The target is a group-specific protein from Bacillus.

Target sequence: MRVFFRSESGELILDSKNEDVASLMAVLRETNSIKIGLFNYDVKKYKLEYYRHPKNEEPEKELNIILERNYNDQ

Starting minibinder sequence: NEELPGEEMPGGGFRVILELPPDITKRKAKMIDALTEFLVRTESPKAKTAAERRRLRRRIRREVRRILNEN

Predicted starting complex, target first:
């Protein structure tokens, strides 16, 4: 299952392909927030998506972590 | 928890979405169960017997627990 961090509009913020997803989830569990690049984000929701394309028998499964920019200076 | 019903796509594909609130991570067991049940439901048409469904559920739960850093 692939994990993505996205904005509410669907823009990709981080593809977790080269990341330790479990460590990122641990941060989110403790703070509900994560810093990616120069920006801080809060988790808005989690979206688990299952997609089966008619030409492919292999379904695609994605966990999309929906983030909202945190503009606080803290 | 908000589950959206399955949606057939115009090209014949099929998409199902489960939405979970941000605080679900504080309830690890609940998050694991929600993700597992969603995935089992979407993959169960491939499992023809009760035994196959039980094996599918166990496999999926293990994968979900691995992603969430659980053993």

All structures and effects described here come from a structural model, and are plausible predictions that no experiment has verified.

## Step 1: F38Y

F38Y makes a poorer predicted binder. In the starting design, F38 on the binder's first helix packs against L48 and Y50 of a target strand. With tyrosine there, the model cannot place the binder with confidence. The added hydroxyl may be hard to accommodate on this largely nonpolar patch. The starting design remains the current lead.

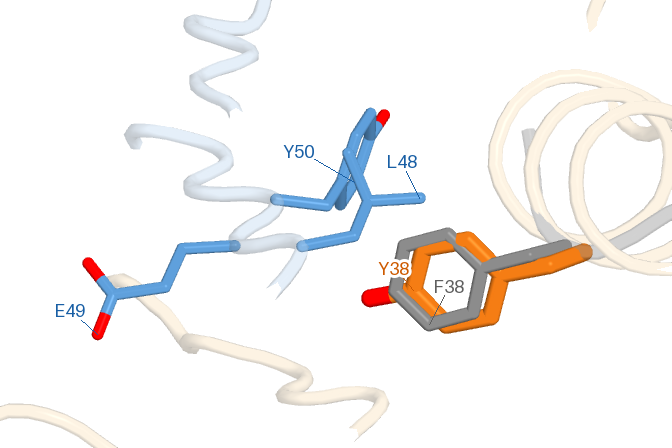
F38Y beside target L48, E49 and Y50, with the old side chain in gray, the new one in orange and target residues in blue. Here and below, any dashes link polar atoms that lie close in one sampled model; the text goes by what most predictions agree on, which may be fewer bonds.

## Step 2: L39Y/K46Y/I67L

Predicted binding is improved by L39Y/K46Y/I67L. On the first helix, L39 lay against target L48 and K61; Y39 meets M1, Y50 and K61 and hydrogen-bonds to the backbone of target E62. Binder K46 only grazed target R52 and P59, whereas tyrosine packs against R52. On the second helix, L67 keeps the contact with target M1 and adds V3 and V21.

Binder E43 loses its salt bridge to target K61, but the broader packing plausibly outweighs this. All three substitutions enter the current lead, with their separate contributions unresolved.

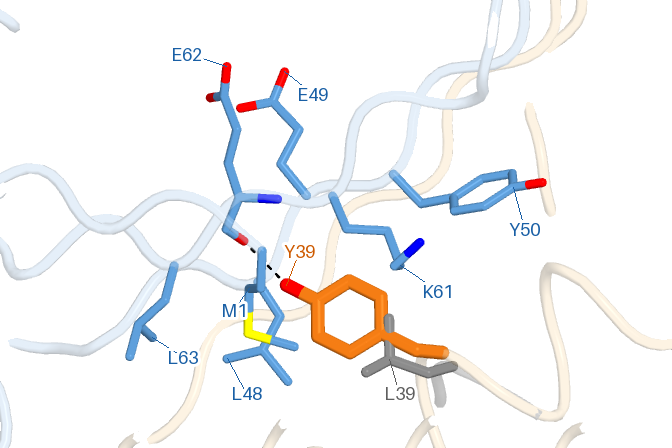
L39Y among target residues including M1, L48, Y50, K61 and E62.

## Step 3: Y46K

With the reversion Y46K, predicted binding is reduced. The binder's tyrosine packed against target R52, and lysine puts a positive charge near that arginine instead. Binder E43 also loses a hydrogen bond to target Y50. In this pose, a neutral ring seems a better neighbor for R52 than another cation, and the current lead keeps it.

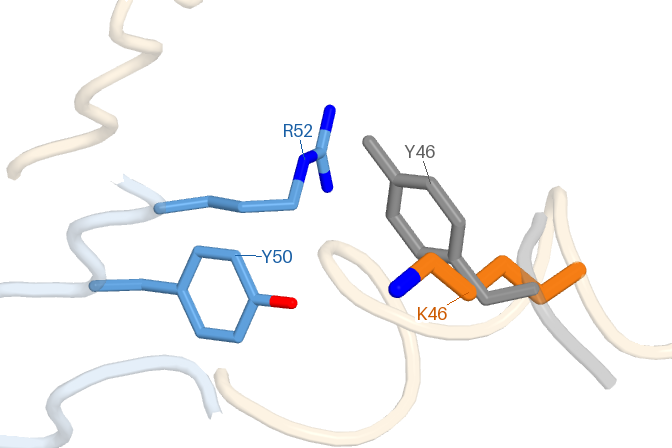
Y46K near target Y50 and R52.

## Step 4: F38Y

Made in the current lead, F38Y gives a much poorer predicted binder. Binder F38 now rests on target E49 as well as L48 and Y50, and tyrosine again leaves no reliable pose. The same response in two backgrounds suggests that this site has little tolerance for a polar tip on the ring. F38 stays.

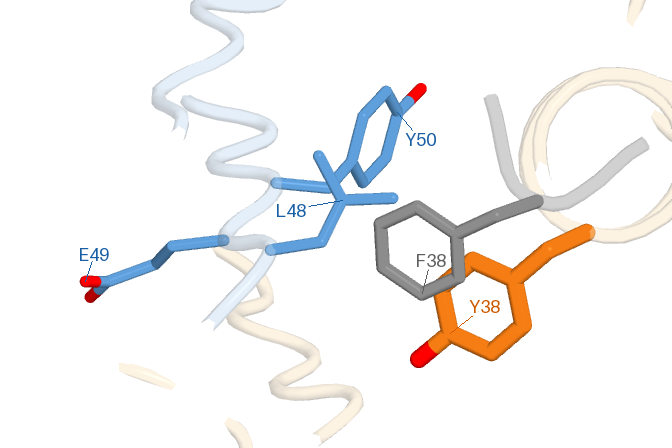
F38Y against target L48, E49 and Y50.

## Step 5: K28I

K28I greatly reduces predicted binding. K28, on the binder's first helix, packs against target R29 despite their like charges. Isoleucine keeps the packing and removes the repulsion, so the local contacts do not explain the result. Farther along the helix, E43 gives up its bonds to target Y50 and R52 for a salt bridge with K61, which hints at a wider disturbance. The lysine is retained.

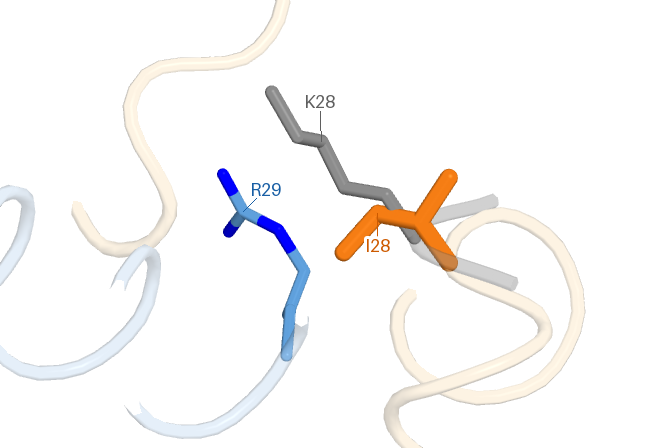
K28I next to target R29.

## Step 6: E43Y

The E43Y variant is a much poorer predicted binder. From the first helix, binder E43 packs against target Y50, hydrogen-bonds to it and forms a salt bridge with R52. Tyrosine is bulkier and has no charge to pair with the arginine, which may be why no dependable pose emerges. The current lead is unchanged.

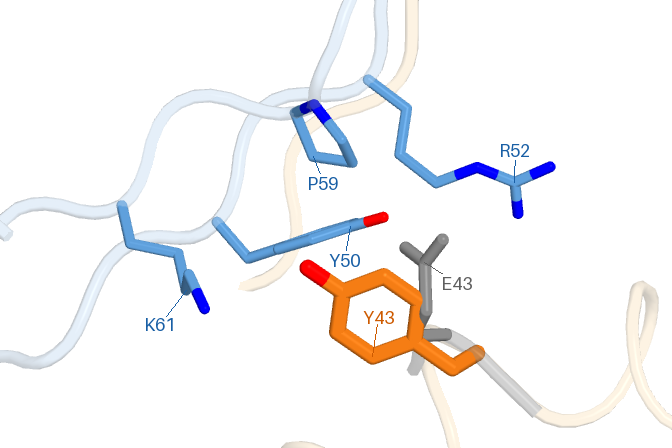
E43Y among target Y50, R52, P59 and K61.

## Step 7: E63R

E63R yields a better predicted binder. E63, on the binder's second helix, touched target M1 and hydrogen-bonded to its backbone, while the arginine has no persistent target contact. Elsewhere, binder F38 and T42 gain packing on target K61, L20 leaves target L48, and Y39 loses its contacts with target Y50 and E62. These exchanges offer no clear explanation, and the benefit may be indirect. R63 joins the current lead.

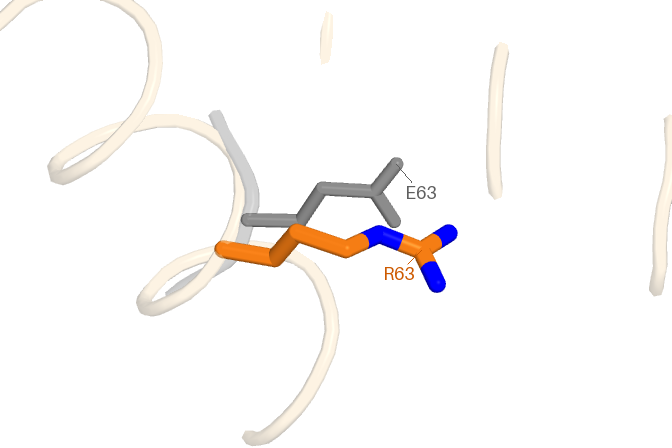
E63R, with the old binder laid onto the new pose and no target residue close enough to be drawn.

## Step 8: E19D

Predicted binding is sharply reduced by E19D. E19 sits on the binder's first strand, which pairs with a target strand through backbone hydrogen bonds. Its side chain lies against target K45 and K47 and forms a salt bridge with K45. Aspartate keeps the charge, yet the binder's placement becomes uncertain. Its shorter reach and weaker preference for strands may matter in this background. E19 is kept.

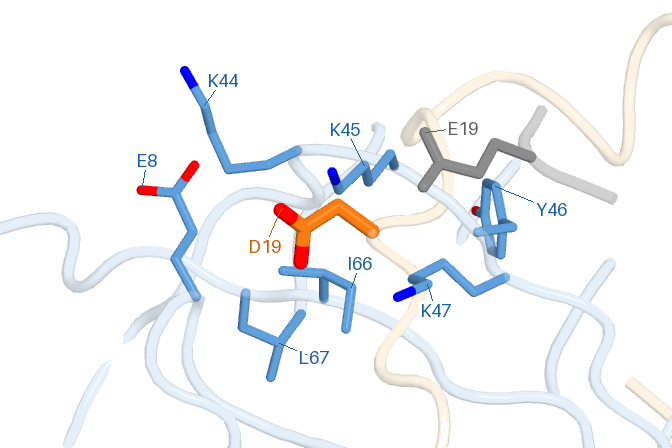
E19D near target K45, Y46 and K47, with the variant laid onto the earlier design's pose.

## Step 9: I17V/K26I/Y39E

Together, I17V/K26I/Y39E make a much poorer predicted binder. In the current lead, the strand residue I17 packs on target E49, while the helix residues K26 and Y39 pack on target R29 and on M1 and K61, respectively. The variant has no trustworthy pose. Trimming the isoleucine, removing the lysine's charge and replacing a ring with a carboxylate could each contribute, and none is carried forward.

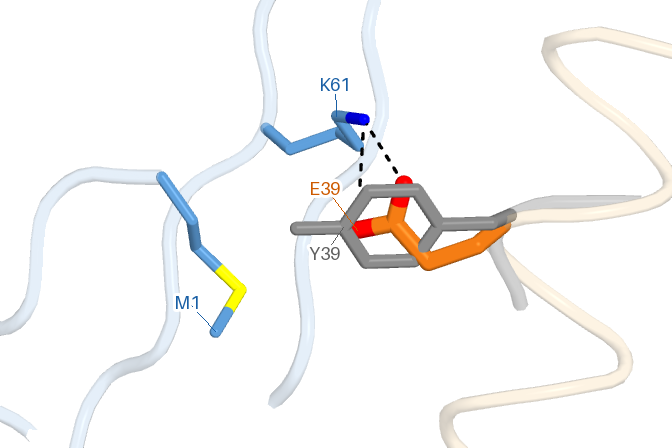
Y39E beside target M1 and K61.

## Step 10: E19S/L68Y

E19S/L68Y also lowers predicted binding greatly. Serine has neither the length nor the charge with which binder E19 engages target K45 and K47. On the second helix, L68 only brushes target V21, A22 and M25, and tyrosine brings more bulk there. The model settles on no convincing pose, and either substitution could be responsible. Both are discarded.

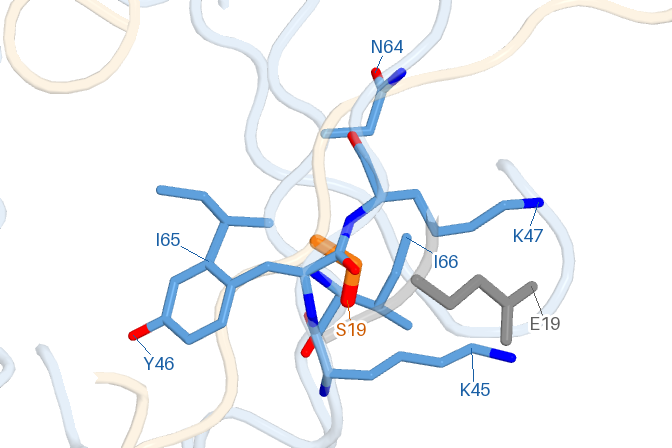
E19S near target K45, Y46 and K47, with the variant laid onto the earlier design's pose.

## Step 11: V16I/L18V/T42I

The combination V16I/L18V/T42I is a much poorer predicted binder. Binder positions 16 and 18 keep their backbone hydrogen bonds to target Y50 and L48. I16 adds packing on Y50, but the shorter V18 loses leucine's packing on L48. On the first helix, I42 touches target Y50 and K61 as threonine did, while F38 loses contact with K61.

Weaker packing on L48 is a possible cause, though the substitutions are not separated. The current lead stands.

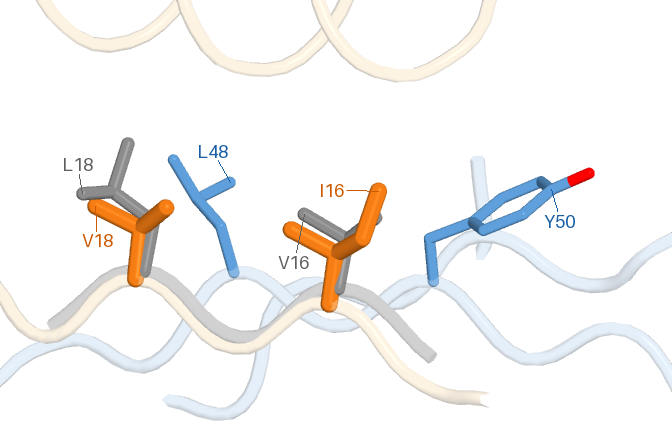
L18V and V16I opposite target L48 and Y50.

## Step 12: D33L/Y46K

With D33L/Y46K, predicted binding is greatly improved. D33, on the binder's first helix, had no lasting target contact. The pose now shifts, and L33 packs against target V21 and L48, with a backbone hydrogen bond to Y50. Binder Y46 had a hydrogen bond to target R52, whereas K46 makes no regular contact. Along the binder strand, R15 gains a salt bridge to target E49 and L20 packs on target Y46. Binder F14 loses its packing on target Y50, and T25 leaves R29 and Y46.

Leucine suits a hydrophobic patch where a carboxylate would be costly to bury, and the shift may spare K46 the repulsion seen in step 3. D33L is not tested alone, however, so the gain belongs to the pair, which becomes part of the current lead.

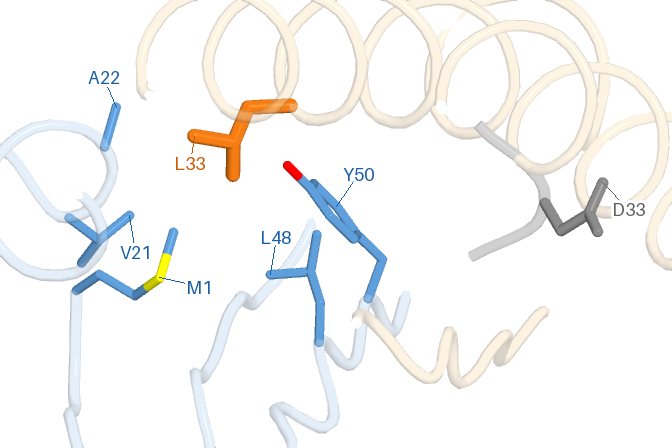
D33L among target residues including V21, L48 and Y50, with the old binder laid onto the new pose.

## Step 13: G13Q/L20G

G13Q/L20G produces a much poorer predicted binder. In a binder loop, G13 lightly touched target Y51, R52 and P54, and glutamine packs on H53 and P54. On the strand, G20 keeps the backbone pairing with target Y46 but has no side chain to cover Y46 and L48. Binder E19 also loses its salt bridge to target K45, and D23 its hydrogen bond to R29.

A gap in the packing and a more flexible strand could explain the decline, although the loop substitution may share in it. Neither is kept.

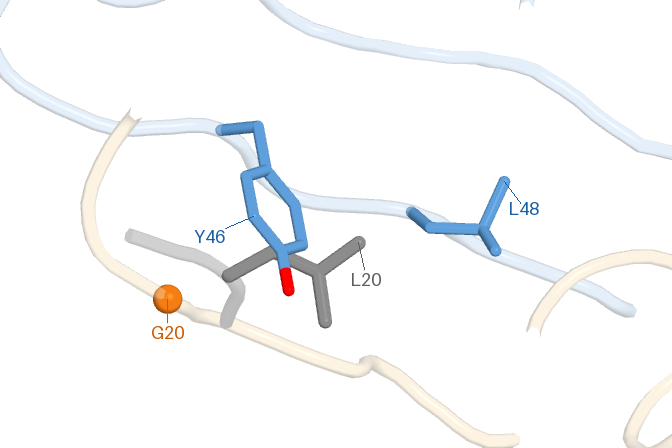
L20G beside target Y46 and L48.

## Step 14: E37D

Predicted binding is essentially unchanged by E37D. On the first helix, both acids pack against target Y50 and form a salt bridge with K61. The shorter aspartate is no longer close to the like charge of target E58, but binder R41 now lies near the positive K61. These effects may offset each other, and the current lead retains E37.

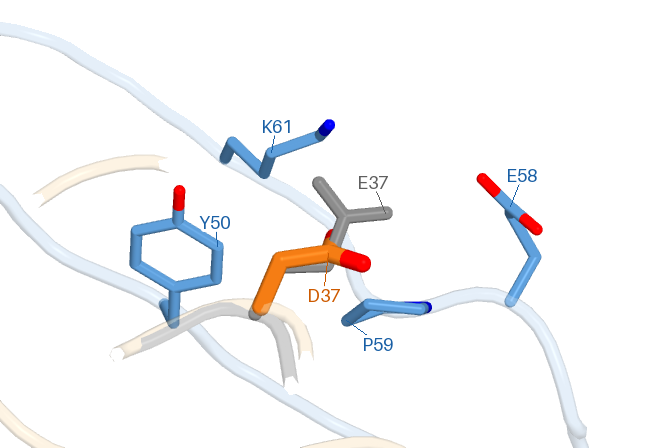
E37D among target Y50, E58, P59 and K61.

## Step 15: G11W/E19D/E37T

G11W/E19D/E37T leaves predicted binding about the same. Binder G11, in a loop, only skimmed target P54, whereas tryptophan packs on Y51, H53 and P54; binder R15 loses its contact with Y51. D19 keeps a salt bridge to target K47 but loses the packing there and the bridge to K45. T37 still packs on target Y50 and hydrogen-bonds to it, giving up both the attraction to K61 and the proximity to E58.

Gains may be masking losses. The contrast with step 8 shows that tolerance for D19 depends on its surroundings. The current lead stays as it is.

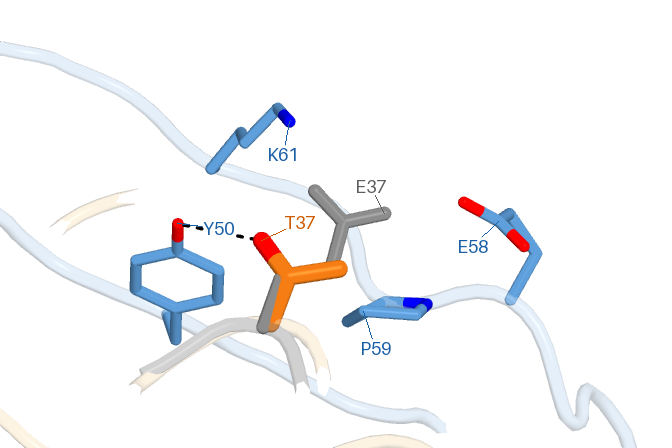
E37T near target Y50, E58, P59 and K61.

## Step 16: L18W/E37D

Under L18W/E37D, predicted binding is greatly reduced. Like leucine, W18 pairs with the backbone of target L48 and packs against that residue. Its neighbors are disturbed, however: binder E19 loses its hold on target K47, and L20 comes off L48. D37 keeps the salt bridge to target K61 but no longer packs on Y50.

Since E37D alone was neutral, the tryptophan is the likely cause, perhaps because it crowds the paired strands. The variant is set aside.

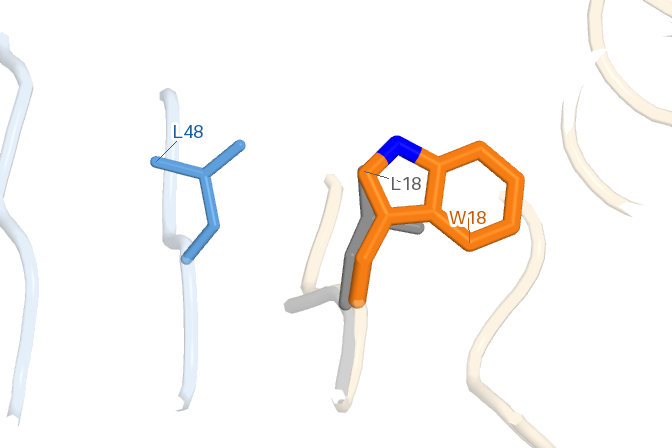
L18W against target L48.

## Step 17: I24Y/R41K

I24Y/R41K is a poorer predicted binder. In the loop after the binder's strand, Y24 packs on target M25 and Y46 just as isoleucine did. On the helix, K41 preserves arginine's salt bridge to target E58 and its packing on P59. Nearby, binder D23 trades a backbone hydrogen bond to target R29 for a salt bridge, K26 leaves target A26, and P22 and A29 gain packing. The contacts give no clear reason for the decline, and neither substitution is adopted.

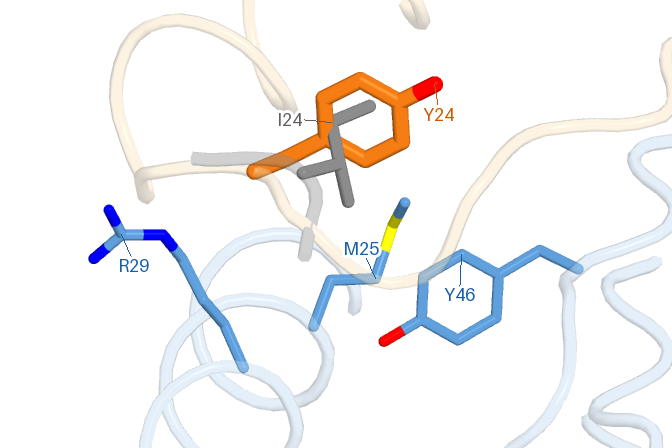
I24Y among target M25, R29 and Y46.

## What the predictions favor

The best design is the lead from step 12, a much better predicted binder than the start. It carries D33L, L39Y, E63R and I67L, with position 46 restored to lysine.

Final sequence: NEELPGEEMPGGGFRVILELPPDITKRKAKMILALTEFYVRTESPKAKTAAERRRLRRRIRRRVRRLLNEN

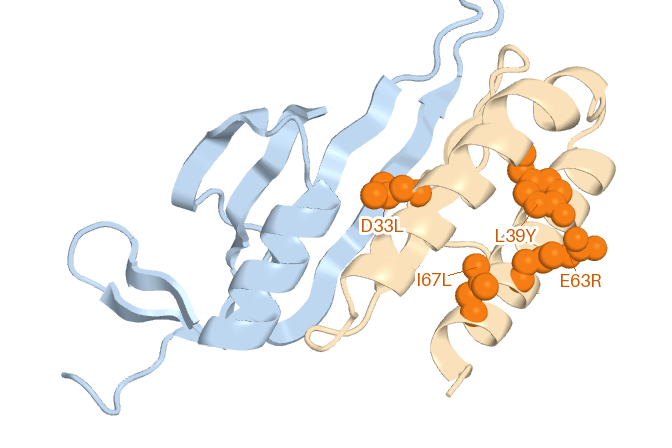
The final complex, with the target in pale blue, the binder in pale orange and side chains that differ from the start as orange spheres.

The predictions favor a binder strand that pairs with the target's own: the backbones of F14, V16, L18 and L20 bond to target R52, Y50, L48 and Y46, respectively. Medium-sized hydrophobic side chains fill in around it, with binder L18, L20 and L33 on target L48, L33 also on V21, and I24 on M25 and Y46. Leucine appears well sized at position 18, where variants with valine or tryptophan both fare much worse.

Complementary charges surround this core. Binder R15 pairs with target E49, E19 with K45 and K47, R41 with E58, and E37 with K61. Position 37 is forgiving, accepting aspartate and, alongside other substitutions, threonine. Glutamate is the safer choice at position 19.

The predictions argue against stripping the side chain from position 20 or crowding the strand with a large ring. Before the pose shift they also disfavor tyrosine at binder positions 38 and 43 and isoleucine at 28, although these positions lie outside the final interface. Such preferences can depend on the pose, so a substitution is best judged in the design that will carry it.